Interviewer: The target is maestro heat-like repeat-containing protein family member 7 from Galliformes, possibly a single domain of it: MDAVLWYKKGNIKETVHSVLLPLLFHMSDETPSVAQASGEALVACAKFLKWKELKQRAREEYIAAIRRCLLHQDKRTVEGYLWQSLPYLKDSQTSIRCEAVTFISEPNPRVPLWALPWQQ

The starting nanobody, numbered sequentially along its chain: QVQLVESGGGLVQSGDSLRLSCTASGRSIIDMSMGWYRQAPGKRRELVADITMFDNTDYADSVKGRFTISRDNTKDTVYLQMNSLKPEDTAVYYCNALVYFSDEDYWGKGTQVTVSS

Designer: Every structure and outcome here is computed, and none is measured.

Interviewer: What does S102G do? This CDR3 serine hydrogen-bonds to target E14.

Designer: It is predicted to weaken binding, so the parent sequence, our running best, keeps serine. No reliable pose emerges, but losing the hydroxyl and loosening the loop could both matter.

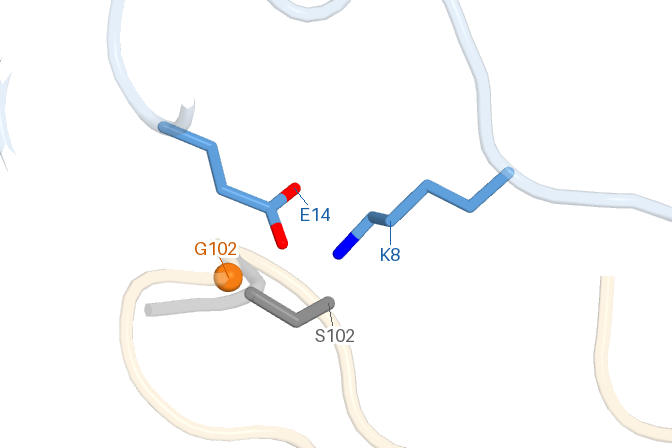
S102G near target K8 and E14, with the old side chain gray, the new one orange and target residues blue. These views use one predicted model apiece and draw its polar contacts as dashes; the description keeps to bonds found in a majority of the models.

Interviewer: And F54E, in CDR2? The ring rests against target E79, L82, W83 and P117.

Designer: It is inferior by the score and is dropped. Its placement is uncertain, though a carboxylate probably suits neither that largely hydrophobic patch nor the target's acidic E79.

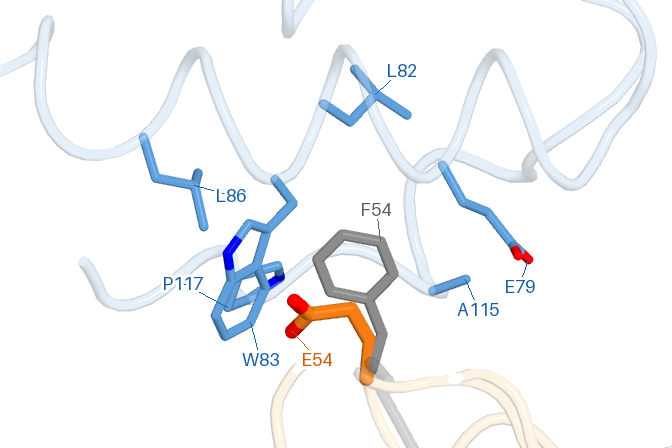
F54E laid onto the earlier pose, with target E79, L82, W83 and P117.

Interviewer: In CDR3, L98 lies against target R76. How does L98R fare?

Designer: It is predicted to improve binding greatly and becomes the parent sequence. The arginine still touches target R76, bringing like charges together. Binder M53 gains contact with target E79, while binder D103 loses a backbone hydrogen bond to target E14. These contacts don't explain the gain.

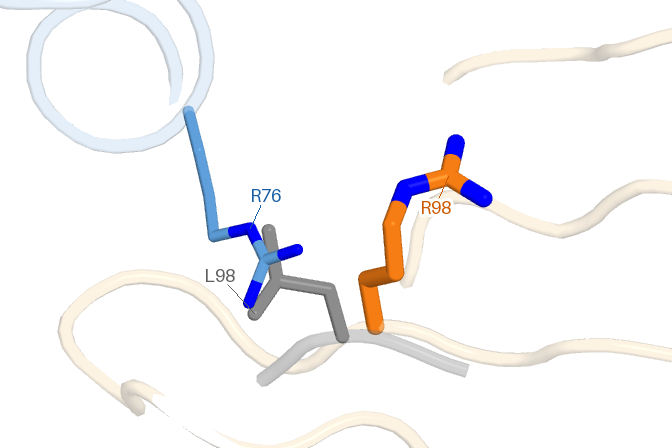
L98R beside target R76.

Interviewer: What about S33I+M53P+V99R+D103N? Binder M53 sits against target E79 and W83. The others only graze the target: S33 at E79, V99 at R76, and D103 at K13, E14 and R76.

Designer: The combination is superior by the score and is carried forward. The pose shifts. Binder I33 brushes target R76, P53 meets target W83, N103 meets target N11, and R99 has no lasting partner. Binder D50 gains a salt bridge to target R76, and binder T52 touches that arginine and hydrogen-bonds to target E79. Binder I30, N56 and R98 lose packing on target W83, A115 and R76, respectively. The new polar contacts may outweigh those losses, but no single mutation can be credited.

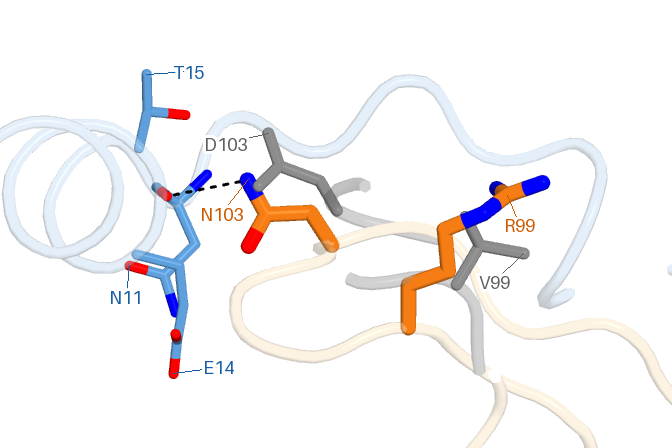
D103N and V99R, with the old binder laid onto the new pose, near target N11, E14 and T15.

Interviewer: Y100 in CDR3 lies on target E79, G80 and W83 and hydrogen-bonds to that glutamate. What happens with Y100Q?

Designer: It is predicted to impair binding severely, so tyrosine stays. There is no trustworthy pose. Glutamine can hydrogen-bond, but presumably cannot replace the ring's broad surface.

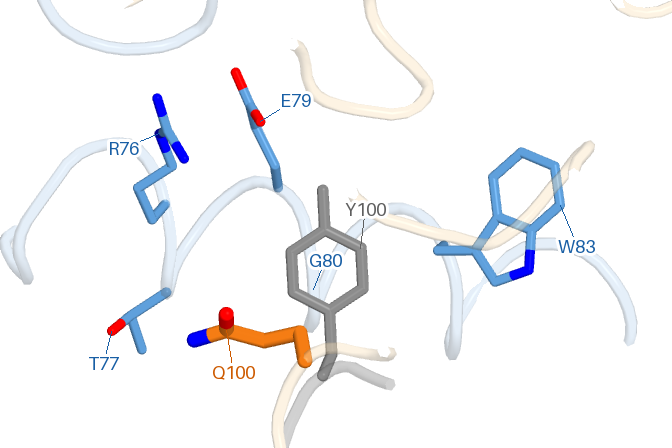
Y100Q with target R76, E79, G80 and W83.

Interviewer: And T52S? This CDR2 threonine touches target R76 and hydrogen-bonds to target E79.

Designer: This step is predicted to strengthen binding, and the parent sequence takes it up. Serine keeps the hydrogen bond and gives up the packing. Binder N56 and T57 gain backbone hydrogen bonds to target R76 and K75, respectively, though N56 stops packing against target E79. Removing the methyl group may let the neighbouring backbone settle against the target.

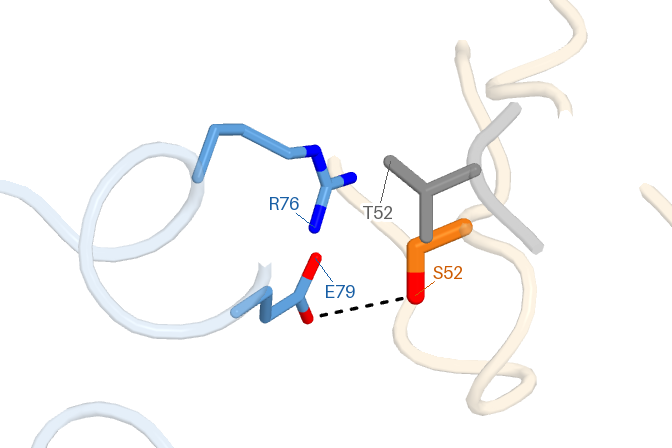
T52S beside target R76 and E79.

Interviewer: Binder F54 now covers target E79, L82, W83, L116 and P117. What does F54L give?

Designer: A design inferior by the score, which is set aside. Leucine misses target L82 and L116. Despite some new packing elsewhere, binder D31 loses target W83, and binder T57 and Y100 lose hydrogen bonds. The patch seems to need the larger ring's reach.

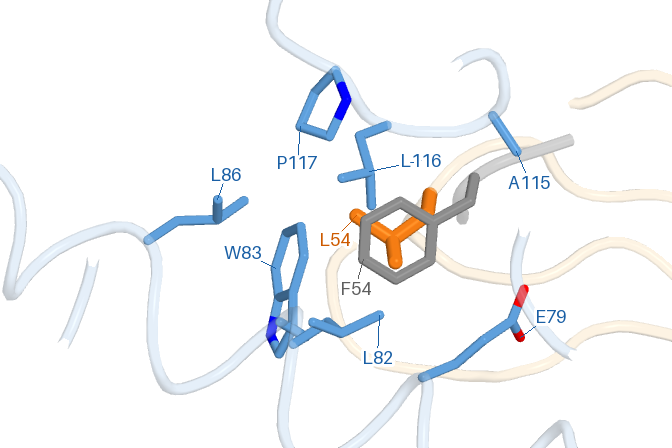
F54L among target E79, L82, W83, L116 and P117.

Interviewer: How about I30M+P53V+N56D+F101Y? Binder I30 skims target W83, and P53 rests on it. Binder N56 hydrogen-bonds to target R76 and E79, while F101 nestles among target H17, S18, G80, Y81 and Q84.

Designer: Together they are predicted to weaken binding sharply, and none is kept. The pose is unresolved. Aspartate might repel target E79, or the added hydroxyl might crowd the ring's site, but the effects cannot be separated.

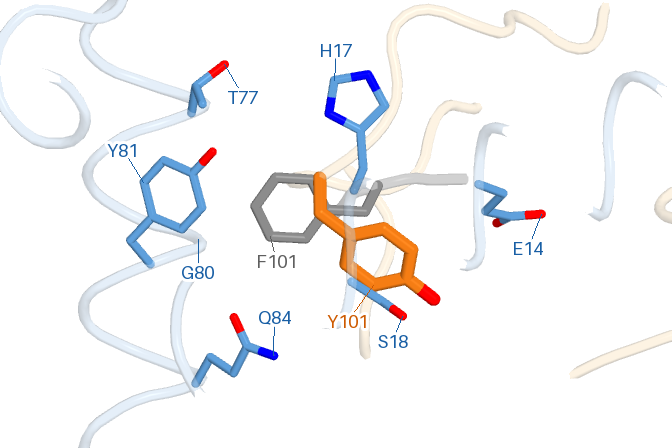
F101Y with target H17, S18, G80, Y81 and Q84.

Interviewer: And N56S alone? The binder's asparagine bonds to target E79 and, through its backbone, to target R76.

Designer: It is about level by the score, so the parent sequence stands. Serine keeps both bonds and adds others to target K75 and R76, and binder N103 bonds to the backbone of target N11. The extra hydrogen bonds may only repay the cost of displacing water.

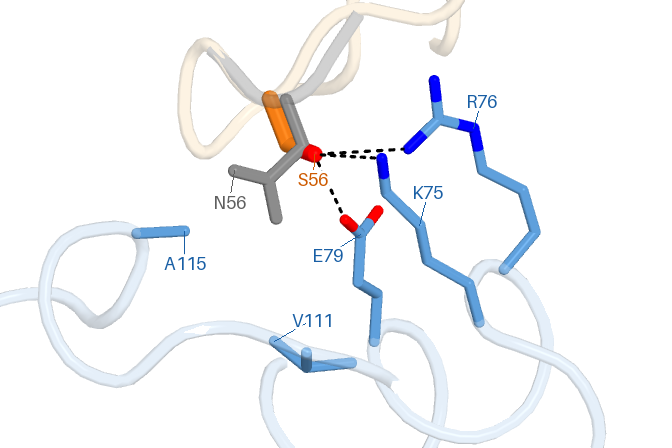
N56S near target K75, R76 and E79.

Interviewer: What does F101I do to the CDR3 site against target H17, S18, G80, Y81 and Q84?

Designer: It is far inferior by the score and is discarded. Isoleucine touches the same residues, while binder F54 loses target L82. That hardly explains so large a drop, but a branched side chain may fit these helical surfaces less closely than a flat ring.

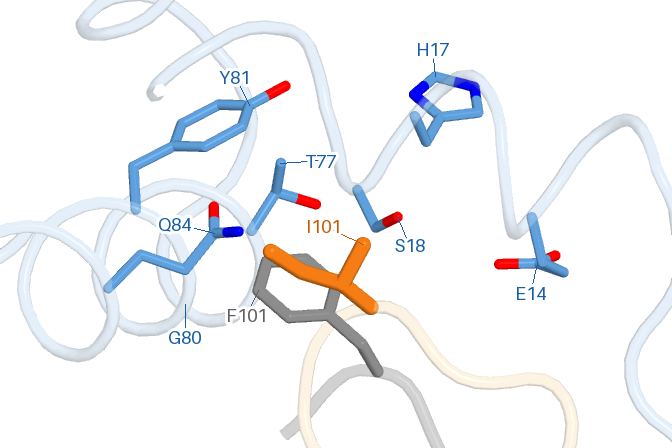
F101I among target H17, S18, G80, Y81 and Q84.

Interviewer: Binder Y100 now contacts target R76, E79, G80 and W83, still hydrogen-bonding to E79. What about Y100A?

Designer: Tyrosine stays, because the mutation is predicted to impair binding greatly. Alanine scarcely reaches target R76 and G80, and binder T57 loses its bond to target K75. Binder I30 and F54 pick up target W83 and L86, respectively, apparently too little to replace the ring and hydroxyl.

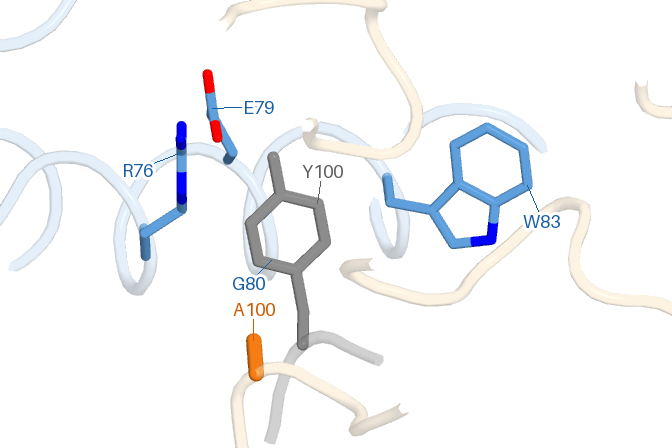
Y100A with target R76, E79, G80 and W83.

Interviewer: Binder R98 sits near the like charge of target R76. How does R98Y do?

Designer: It is predicted to weaken binding substantially, so arginine remains. Tyrosine makes only glancing contact with target K8, and binder N103 loses its packing on target E14. The predictions prefer arginine to both leucine and tyrosine, for reasons the contacts don't reveal.

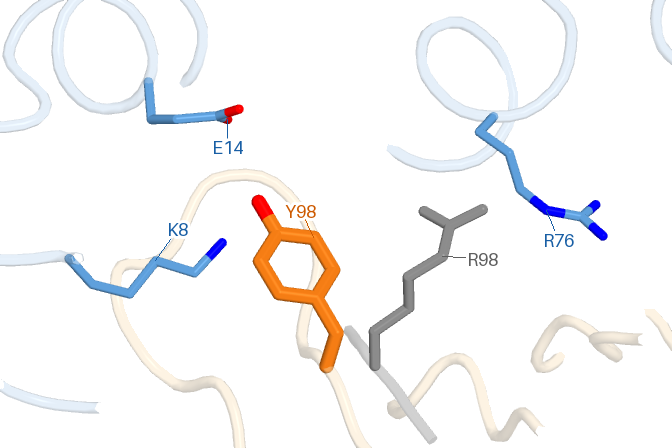
R98Y near target K8, E14 and R76.

Interviewer: And F101L, replacing the ring that meets target H17, S18, G80, Y81 and Q84?

Designer: It is inferior by the score, less drastically than isoleucine, and isn't kept. Leucine holds target G80, Y81 and Q84 and adds T77, but loses H17 and S18. Binder F54 gains target L86. Phenylalanine probably spans the two helical stretches better.

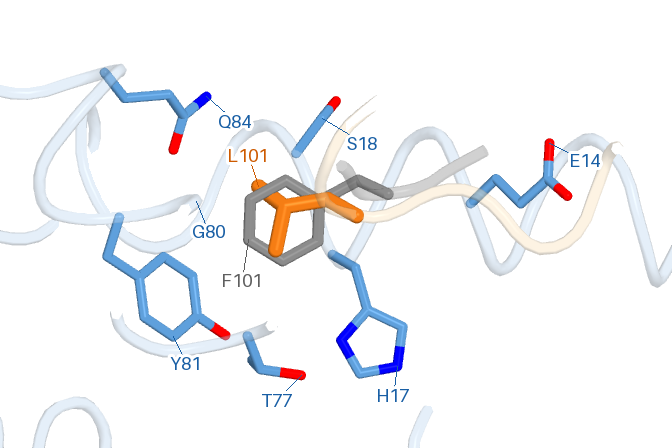
F101L among target H17, S18, T77, G80, Y81 and Q84.

Interviewer: What comes of Y100R, given the tyrosine's bond to target E79 and its packing from target R76 to W83?

Designer: It is predicted to impair binding heavily, leaving the parent sequence unchanged. Arginine forms a salt bridge with target E14, hydrogen-bonds to target T77 and still touches R76 and G80. Binder F101 gains contacts with target E14 and T77, while binder N103 loses E14. But the arginine leaves target E79 and W83, which again suggests that tyrosine's fit there matters.

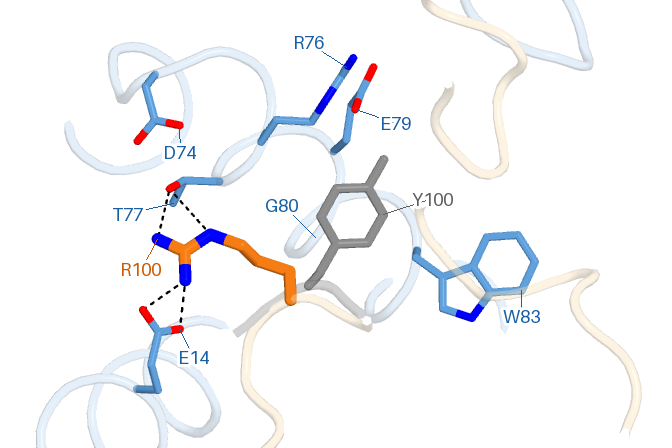
Y100R with target E14, R76, T77, E79, G80 and W83.

Interviewer: And D31G+F54L+F101L+N103F? Binder D31 touches target W83, and N103 touches target E14. The two rings occupy the target's patches around L82 and Y81.

Designer: This step is far inferior by the score and is rejected. No dependable pose is found. Each leucine is unfavorable alone, so they plausibly contribute, while the other mutations' roles are unknown.

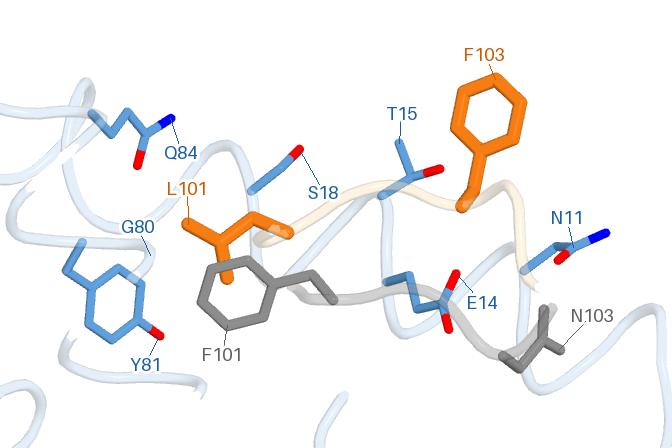
F101L and N103F near target N11, E14, S18, Y81 and Q84.

Interviewer: In CDR2, D58 forms salt bridges with target K75 and R76. What does D58Q do?

Designer: Predicted binding is essentially unchanged, and aspartate stays. Glutamine only brushes those residues, so the salt bridges may add little net benefit, perhaps because water competes for the charges.

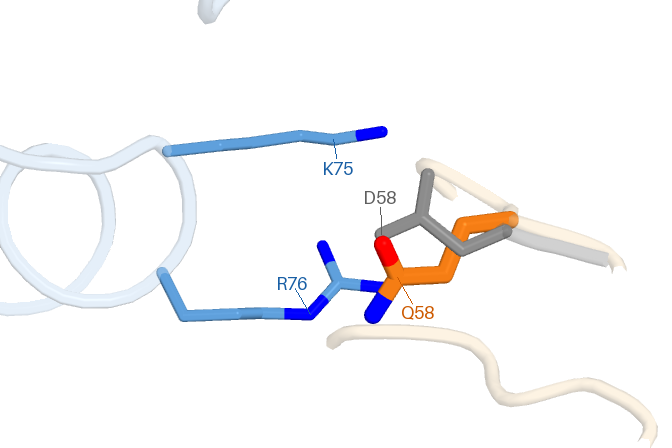
D58Q beside target K75 and R76.

Interviewer: Which design is best overall?

Designer: The one carrying S33I+T52S+M53P+L98R+V99R+D103N, which is far superior to the start by the score and has a confidently predicted interface: QVQLVESGGGLVQSGDSLRLSCTASGRSIIDMIMGWYRQAPGKRRELVADISPFDNTDYADSVKGRFTISRDNTKDTVYLQMNSLKPEDTAVYYCNARRYFSNEDYWGKGTQVTVSS

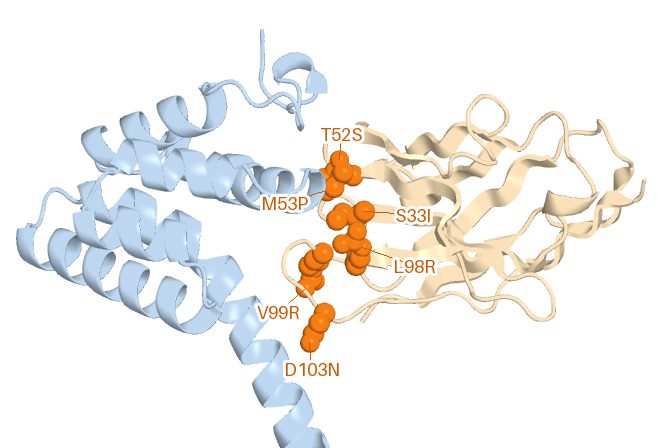
The whole final complex, with the target pale blue, the binder pale orange and side chains that differ from the start as orange spheres.

Interviewer: What does this target want from a binder?

Designer: The predictions favor three aromatic anchors on the binder. F54 covers the target's patch of L82, W83, L116 and P117. Y100 lies over target G80 and W83 and bonds to E79. F101 spans from target H17 and S18 to Y81 and Q84.

Around them, they favor polar CDR2 contacts with target K75, R76 and E79, with serine over threonine at binder position 52. Arginine is strongly preferred at binder position 98 despite the nearby like charge, and I33, P53, R99 and N103 are supported only as a group. The binder tolerates N56S and D58Q.

The predictions argue against glycine at binder position 102 and, above all, against trading the anchor rings for aliphatic, polar or charged side chains, even when the replacement offers a new salt bridge.